A binder for this site on the IrrE N-terminal-like domain-containing protein from Actinomycetes faces a mixed surface, where aromatic rings lie among positively charged arginines. It must cover greasy groups without leaving charged ones short of water or a partner. The structures and binding effects described here all come from computation, and none has been measured.

Target sequence: MRAKKAKTPGTTKTSSAKRFTHGHPYASTMWHPWRALREASEIELIWAENLPDGVLGATNGKQIWLSSKQFQTERRCTLTHELVHIELGHDGCQPVAVEKQVCVEAARRLITIDQLRTWLPWALSMEELAECLWVDEDTLKARLENLTAEELQELSTVLSD

Starting binder, a 92-residue minibinder: NNSPYEADNADEAAEILLGVVSEGGSEEEIQEAAEFFLANIAEEFELTEEEYKIVAEAVYRILAQYANGKITEDQLVDMLYELLTQVEAMAQ

The two are predicted to dock like this:
């Protein structure tokens, strides 16, 4: 394999990234699916125009096919779903019960309890809540139907008002 | 060309731009970090002049949406990394 030309010695490994005034590397406790994909350099994303009708994403454990025929919010949810499959070691089709577990885990990643505390008191409908949380309605439903006892207690503090 | 930033690749440059934004950088600081990010994208993916214009317009549009309060910081993060992934696919 022919390697690309190496960087000059003056630019490689000097890693002056430590010398910032306002340019500190991004620090966040929030999980972001596209950032997570970029960090997982072993995973290849393939934009697909020819997936079967109704199929938004697929994975073989190393590659993710993501339909180009879905909106940004849907892409975000679909990518997370496929990333969860890979993390669980799935490399092909899974039973319906397993697919449901993946949906719930994806929903937990996309929707934190703090985000629910922020938006749940104000949202007028499931549709509005999903928009505020930047997820599709199926993801929101999966999250709300699978709250832990601890999470229910945390939410009761904002809903009892 | 003598940016105060250094990065080994476009993903590191994206982290720098997002760091400047999240820490409340001035318009001038954000503009400088954005130019740095675009330079890294152009170099890493060997963009043509036409491809560079398209990518630059997309980056500045996303940043403007954030500055105008139309998208959140979390949306900015995902939109920039999604864009980078789309640019990588375009260059293959």
């Amino acid at each position: 394999m022919r390697a690309k030309k190496a960087k000059t010695p003056g630019t490689t490994k000097t890693s002056s990234a430590k010398r910032f005034t306002h340019g500190h590397p991004y620090a966040s406790t929030m999980w972001h699916p596209w950032r997570a994909l970029r960090e997982a350099s072993e995973i290849e994303l393939i934009w697909a125009e020819n997936l079967p009708d109704g199929v938004l994403g697929a994975t073989n454990g190393k590659q993710i096919w993501l339909s180009s025929k879905q909106f940004q919010t849907e892409r975000r949810c679909t990518l997370t779903h496929e990333l969860v499959h890979i993390e669980l070691g799935h490399d092909g089709c899974q039973p319906v019960a397993v697919e449901k577990q993946v949906c719930v885990e994806a929903a937990r990643r996309l929707i934190t309890i703090d985000q629910l505390r922020t938006w749940l008191p104000w949202a007028l409908s499931m549709e509005e809540l999903a928009e505020c949380l930047w997820v599709d309605e199926d993801t929101l439903k999966a999250r709300l139907e699978n709250l832990t006892a601890e999470e229910l207690q945390e939410l009761s503090t904002v809903l009892s008002d | 060309n003598n940016s105060p930033y250094e990065a080994d690749n476009a993903d590191e440059a994206a982290e720098i731009l997002l760091g400047v934004v999240s820490e409340g950088g001035s318009e001038e600081e954000i503009q400088e970090a954005a130019e740095f990010f675009l330079a890294n994208i152009a170099e890493e993916f060997e963009l043509t002049e036409e491809e560079y214009k398209i990518v630059a317009e997309a980056v500045y549009r996303i940043l403007a949406q954030y500055a105008n309060g139309k998208i959140t910081e979390d949306q900015l993060v995902d939109m920039l990394y999604e864009l980078l992934t789309q640019v990588e696919a375009m260059a293959q």

Each trial makes several swaps in the parent, the best design so far. Residues belong to the binder unless marked as the target's.

## Trial 1

The swaps are A to V at position 7 and E to P at position 82. Loop residue A7 has no lasting contact, while E82, in helix 4, lies against target W34 and W47 and forms a salt bridge with target R75. The variant is predicted to show far weaker binding than the parent. No reliable complex emerges. Proline removes the charge and lacks the backbone NH that a helix needs, making it the likelier cause.

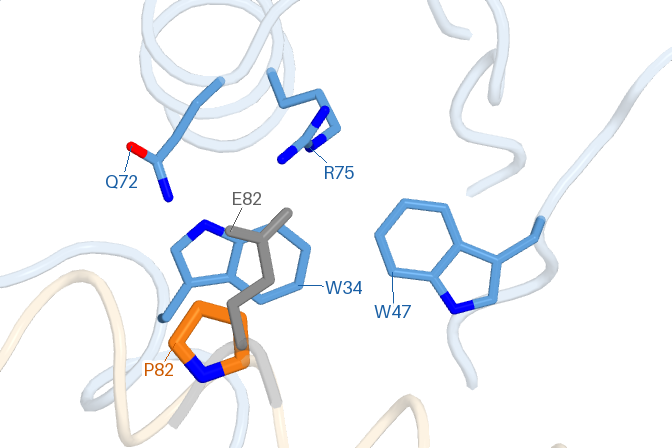
E to P at position 82 near target W34, W47 and R75, with the old side chain gray, the new one orange and target residues blue. These views use one predicted model apiece and draw its polar contacts as dashes; the discussion ignores those that don't recur across predictions.

## Trial 2

D to N at position 8 accompanies G to P at position 19. D8 has no steady partner, and G19, in helix 1, grazes target H24, P25 and Y26. The binder bearing these swaps is predicted to stick far worse than the parent. Its placement is uncertain, perhaps because proline distorts helix 1 where it passes this target loop.

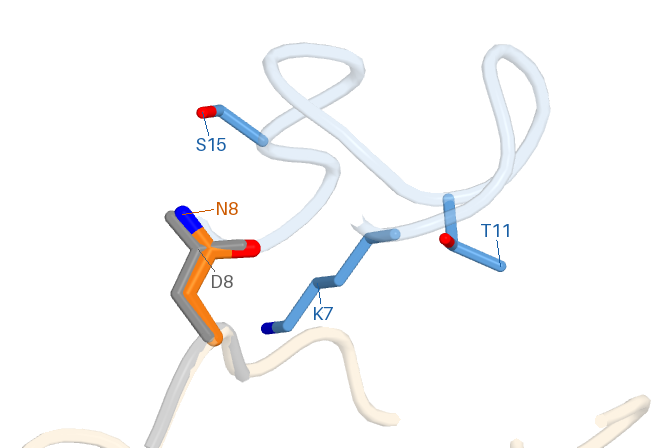
D to N at position 8, with target K7, T11 and S15.

## Trial 3

This trial combines D to S at position 11, I to F at 16, D to E at 78 and E to I at 82. D11 pairs with target R38, and I16 rests on target F20. D78 contacts target H32, P33, W34 and W134 and, like E82, bridges to an arginine, here target R76. The variant is a far weaker predicted binder, with no dependable pose. Losing the acids at 11 and 82 may leave target R38 and R75 poorly compensated.

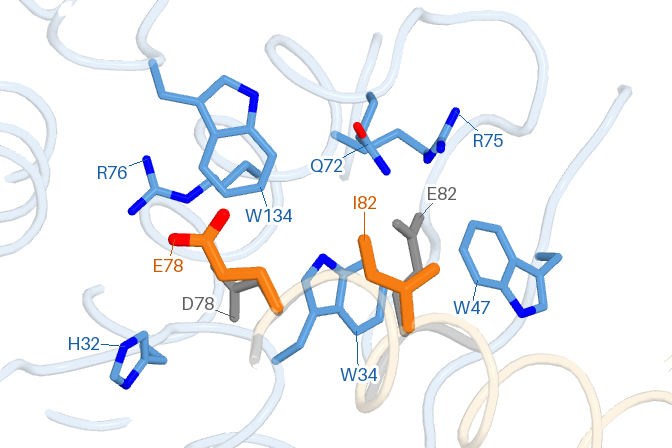
D to E at position 78 and E to I at 82, with target W34, W47, R75 and R76.

## Trial 4

The swaps are E to T at position 29, E to F at 73, V to L at 77 and Y to D at 81. E29 touches target H22, and E73 hydrogen-bonds to target Y26. V77 meets target Y26, H32 and R35, while Y81 lies against target W34, R35 and R38. Computed binding is far weaker than the parent's, and no arrangement is convincing. Aspartate cannot replace the tyrosine's broad surface, though any of these swaps could contribute.

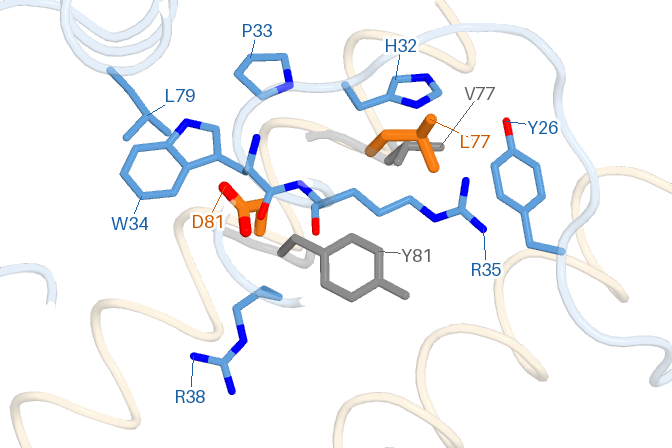
Y to D at position 81 and V to L at 77, with target Y26, W34, R35 and R38.

## Trial 5

Helix 4 receives E to R at position 73, D to L at 74, E to D at 82 and E to W at 88. The old acids hydrogen-bond to target Y26 and H32 and pair with target R75 and R38, respectively. Predicted binding comes out far weaker, without a settled complex. The helix sheds much of its negative charge, and the shorter D82 may struggle to reach target R75.

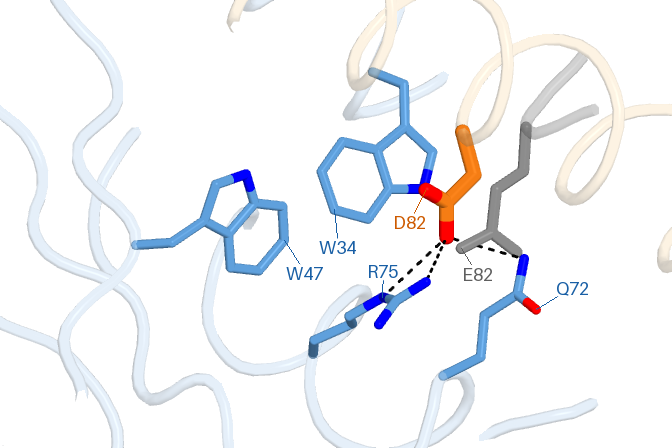
E to D at position 82, with target W34, W47, Q72 and R75.

## Trial 6

I to V at position 30 joins D to E at position 78. I30, in helix 2, makes no regular target contact. D78 bridges to target R76 and hydrogen-bonds to the backbone of target W34. This variant is predicted to show stronger binding, and it becomes the parent.

V30 stays off the interface. E78 keeps the salt bridge and the packing against target H32, P33, W34 and W134, but the backbone hydrogen bond disappears, as do the contacts of D74 with target M30 and M79 with target Q72. These changes do not explain the gain. Glutamate's greater reach and helix preference may help, but neither swap is tested alone.

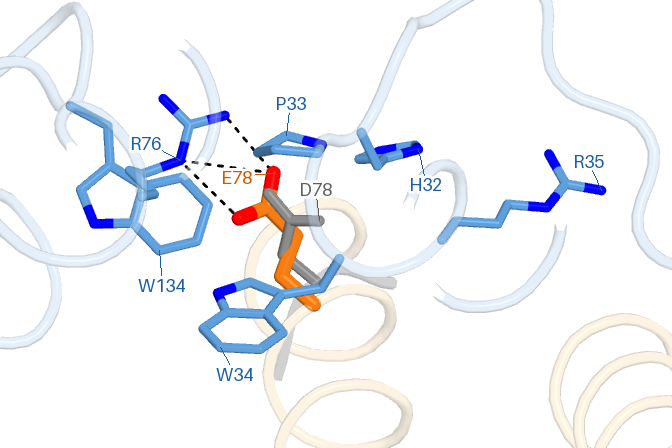
D to E at position 78, with target H32, P33, W34, R76 and W134.

## Trial 7

The swaps are E to D at position 15, E to L at 82, L to M at 84 and E to R at 88. E15 pairs with target R35, and its backbone bonds to that of target Y26. E82 pairs with target R75, while L84 and E88 meet target R38. This binder is expected to stick far worse than the parent and finds no clear pose. Leucine cannot form a salt bridge, and R88 would probably repel target R38.

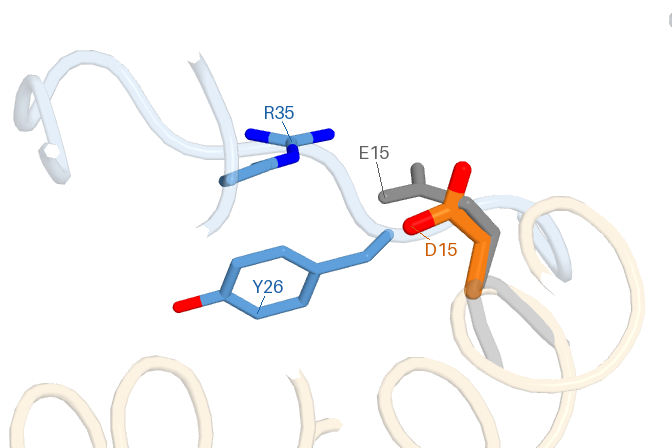
E to D at position 15, with target Y26 and R35.

## Trial 8

D to R at position 8 comes with E to L at position 44. D8 only brushes target T12, and E44, in helix 2, has no stable contact. The variant is a weaker predicted binder than the parent. Its pose shifts, yet neither new residue engages the target, so contacts offer no explanation. Reduced negative charge is one possibility.

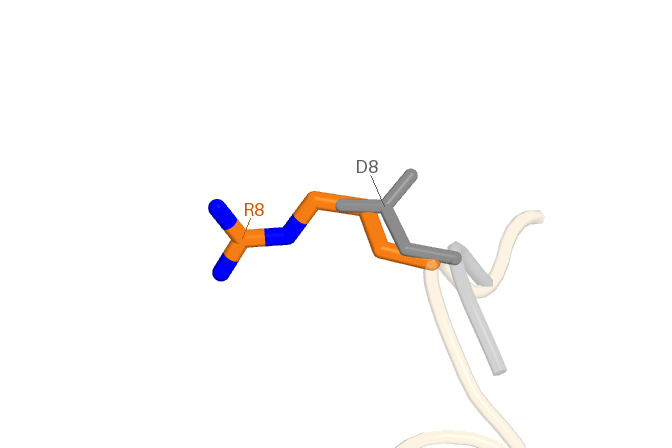
D to R at position 8, with no target residue close enough to draw.

## Trial 9

This trial makes E to N at position 6, A to L at 7, E to D at 51 and E to A at 78. E6 touches target S16, A7 and E51 lack steady partners, and E78 bridges to target R76. Modelled binding is far weaker than the parent's, with no trustworthy complex. The likeliest cause is A78, which offers neither charge nor much surface for target W34 and W134.

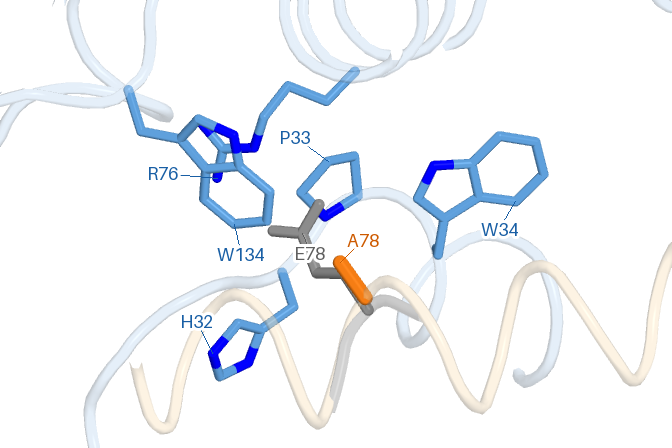
E to A at position 78, with target H32, W34, R76 and W134.

## Trial 10

The swaps are I to N at position 16, V to K at 77, E to F at 82 and T to Y at 85. I16 skims target H24, V77 rests on target Y26 and H32, E82 pairs with target R75, and T85 meets target W34 and L45. Predicted binding comes out far weaker, and the binder's position is unresolved. The new rings may crowd target W34, while K77 brings positive charge to an already basic site.

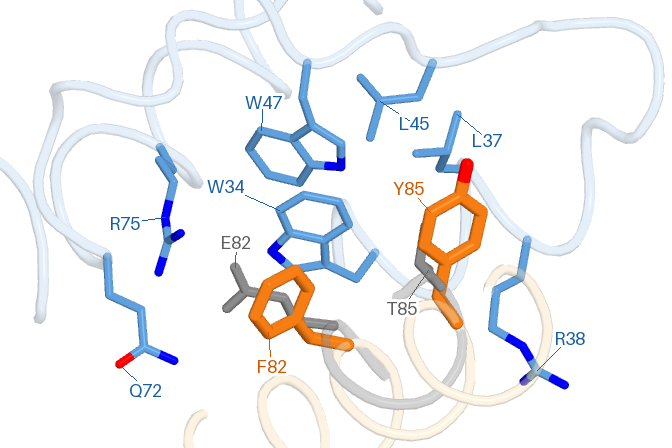
T to Y at position 85 and E to F at 82, with target W34, L45, W47 and R75.

## Trial 11

E to L at position 46 accompanies T to E at position 85. Loop residue E46 has no persistent contact, and T85 sits against target W34 and L45. The variant is expected to show weaker binding than the parent.

It adopts a different pose, with L46 still unengaged. E85 now touches target F20, hydrogen-bonds to target H32 and pairs with target R35. A charge probably suits the original greasy patch poorly, and a new salt bridge need not improve the interface as a whole.

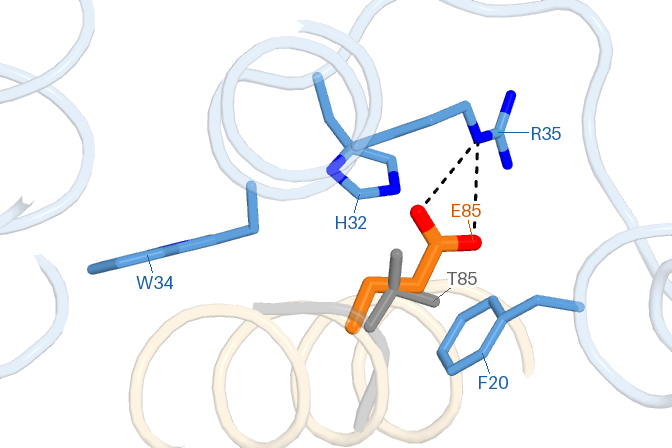
T to E at position 85, with target F20, H32, W34 and R35.

## Trial 12

The swaps are E to D at position 12 and E to Y at position 78. E12 has no regular partner, whereas E78 lies among target H32, P33, W34 and W134 and pairs with target R76. This binder is predicted to stick far worse, with no credible pose. The change at 12 is mild, so suspicion falls on a bulky, neutral ring replacing the acid at 78.

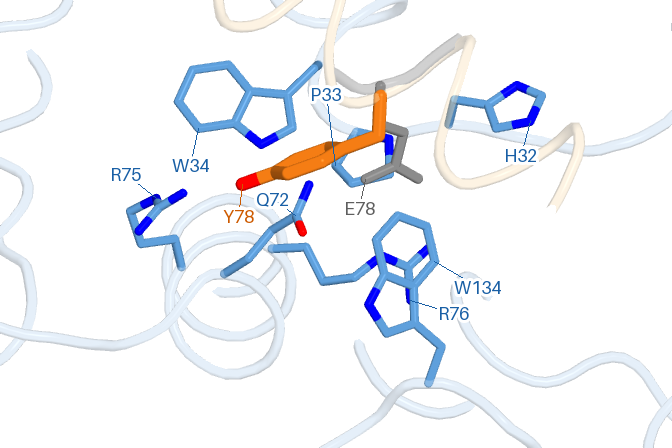
E to Y at position 78, with target H32, W34, R76 and W134.

## Trial 13

This trial joins E to Y at position 46, E to R at 73, Y to A at 81 and L to V at 84. E46 is unengaged, E73 bonds to target Y26, Y81 covers target W34, R35 and R38, and L84 also touches target R38. The variant is a far weaker predicted binder and has no well-defined placement. Smaller side chains at 81 and 84 probably strip away packing, and the charge reversal at 73 may add to the loss.

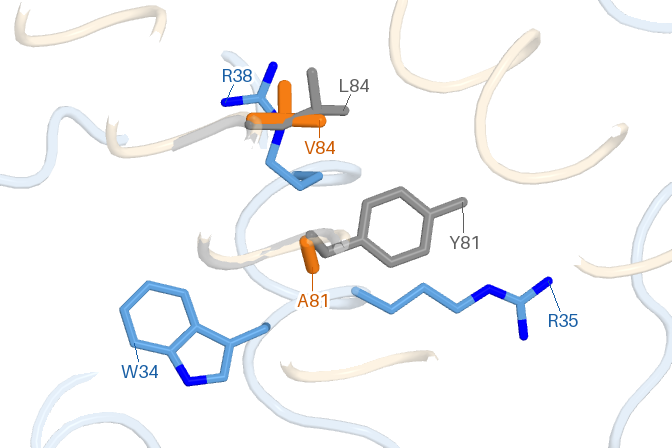
Y to A at position 81 and L to V at 84, with target W34, R35 and R38.

## Trial 14

The swaps are S to W at position 22, D to Q at 74, E to Y at 82 and Q to E at 92. S22 touches target Y26, D74 hydrogen-bonds to target H32, E82 pairs with target R75, and Q92 grazes target E44. Computed binding is far weaker than the parent's, and no firm complex forms. Two interface acids vanish, and tryptophan may not fit where serine sat.

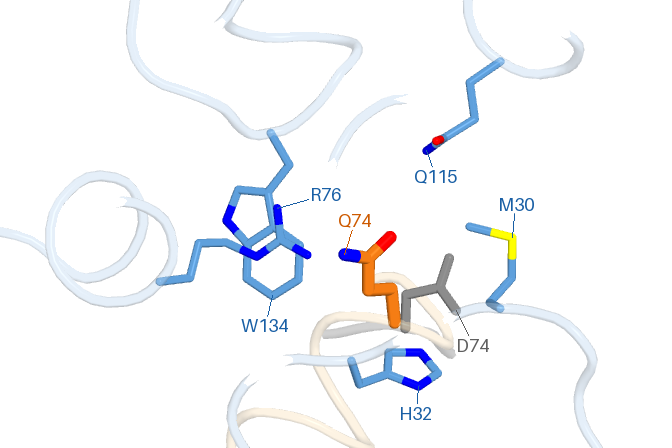
D to Q at position 74, with target M30, H32, R76 and W134.

## Trial 15

Helix 4 takes Q to K at position 75, E to H at 78, E to V at 82 and E to V at 88. Q75 lies against target W134, and the glutamates pair with target R76, R75 and R38, respectively. Predicted binding comes out far weaker, with no reliable pose. The probable reason is that the helix loses the acids that complement these arginines.

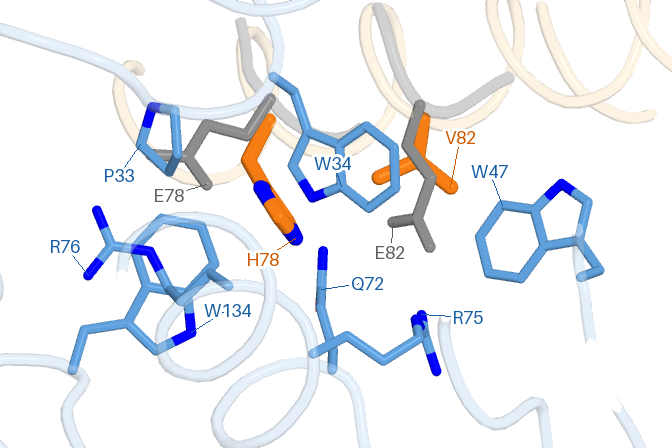
E to H at position 78 and E to V at 82, with target W34, W47, R75 and R76.

## Trial 16

The swaps are A to L at position 7, D to F at 11, E to F at 12 and Y to N at 81. A7 and E12 lack lasting contacts. D11 pairs with target R38, which Y81 covers along with target W34 and R35. The variant is predicted to show far weaker binding, and its placement is doubtful. Target R38 stands to lose both a charged partner and aromatic cover, which may account for this.

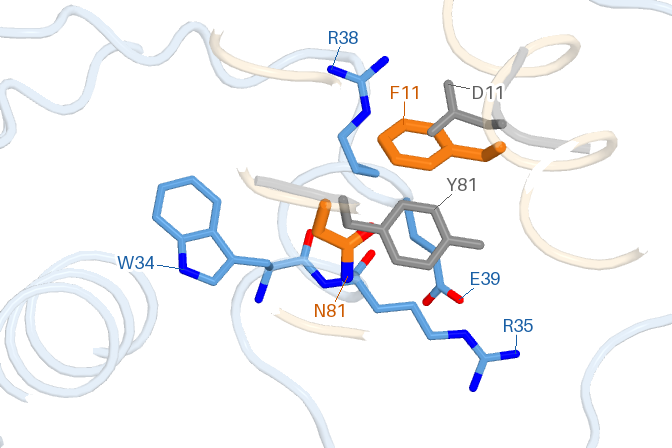
Y to N at position 81 and D to F at 11, with target W34, R35 and R38.

## Trial 17

I to V at position 16 accompanies E to Y at position 82. I16 makes only glancing contact with target H24, while E82 lies on target W34 and W47 and pairs with target R75. The binder is expected to stick far worse than the parent, without a convincing complex. Since the swap at 16 is conservative, this points to position 82, where a ring seems a poor substitute for the salt bridge despite the neighbouring tryptophans.

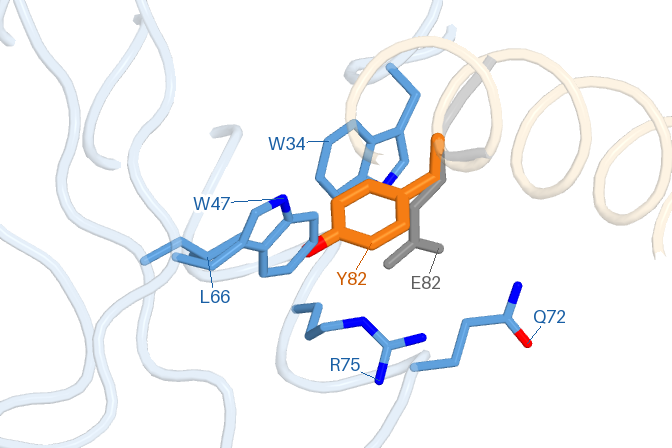
E to Y at position 82, with target W34, W47 and R75.

## Trial 18

The swaps are E to P at position 6, D to E at 8, K to E at 70 and T to V at 85. Among the loop residues, E6 touches target S16, D8 brushes target T12, and K70 has no steady contact. T85 meets target W34 and L45. The variant is a stronger predicted binder and becomes the parent.

The pose shifts, and none of the new loop residues holds a contact. V85 keeps target W34 and L45 and also reaches target R38 and W47. Exchanging threonine's hydroxyl for a methyl plausibly suits this greasy patch, although the loop swaps, including the added negative charge, may share the credit.

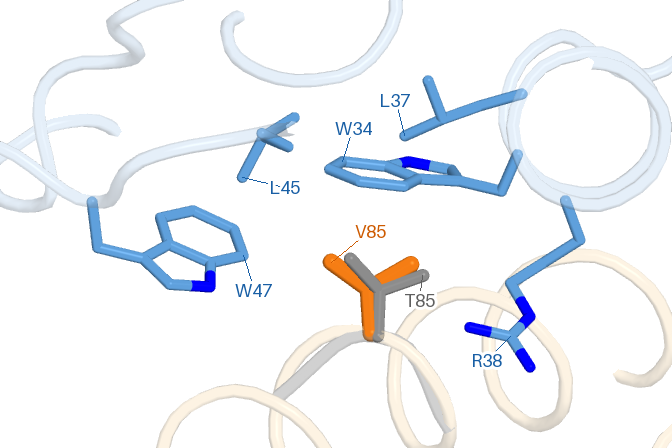
T to V at position 85, with target W34, R38, L45 and W47.

## The resulting design

The best design overall carries the swaps of trials 6 and 18: P6, E8, V30, E70, E78 and V85. It is predicted to bind far better than the starting binder, with a confidently modelled interface.

Final sequence: NNSPYPAENADEAAEILLGVVSEGGSEEEVQEAAEFFLANIAEEFELTEEEYKIVAEAVYRILAQYANGEITEDQLVEMLYELLVQVEAMAQ

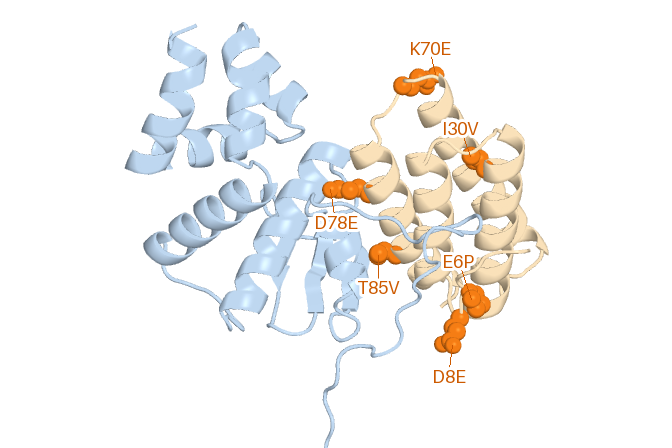
The whole final complex, with the target pale blue, the binder pale orange and side chains that differ from the start as orange spheres.

## What this target wants

The predictions favor an acidic helix 4 that also covers the target's tryptophans. Glutamates at 78 and 82 lie against target W34 and pair with target R76 and R75. Aspartate at 78 also makes this salt bridge, but every variant lacking an acid there, or lacking glutamate at 82, is predicted to bind far worse. The same holds for variants without tyrosine at 81. Position 85 appears to suit a compact, uncharged side chain such as valine, facing target W34, L45 and W47.

Around this core, the favored designs keep D11, L84 and E88 beside target R38, E15 paired with target R35, and V77 against target Y26 and H32, which also hydrogen-bond to E73 and D74, respectively. Because the swaps always come in groups, these individual preferences remain inferences. The predictions argue against proline within the contacting helices, positive charge near the target's arginines, a charge at 85, and trading salt-bridging acids for greasy or aromatic side chains.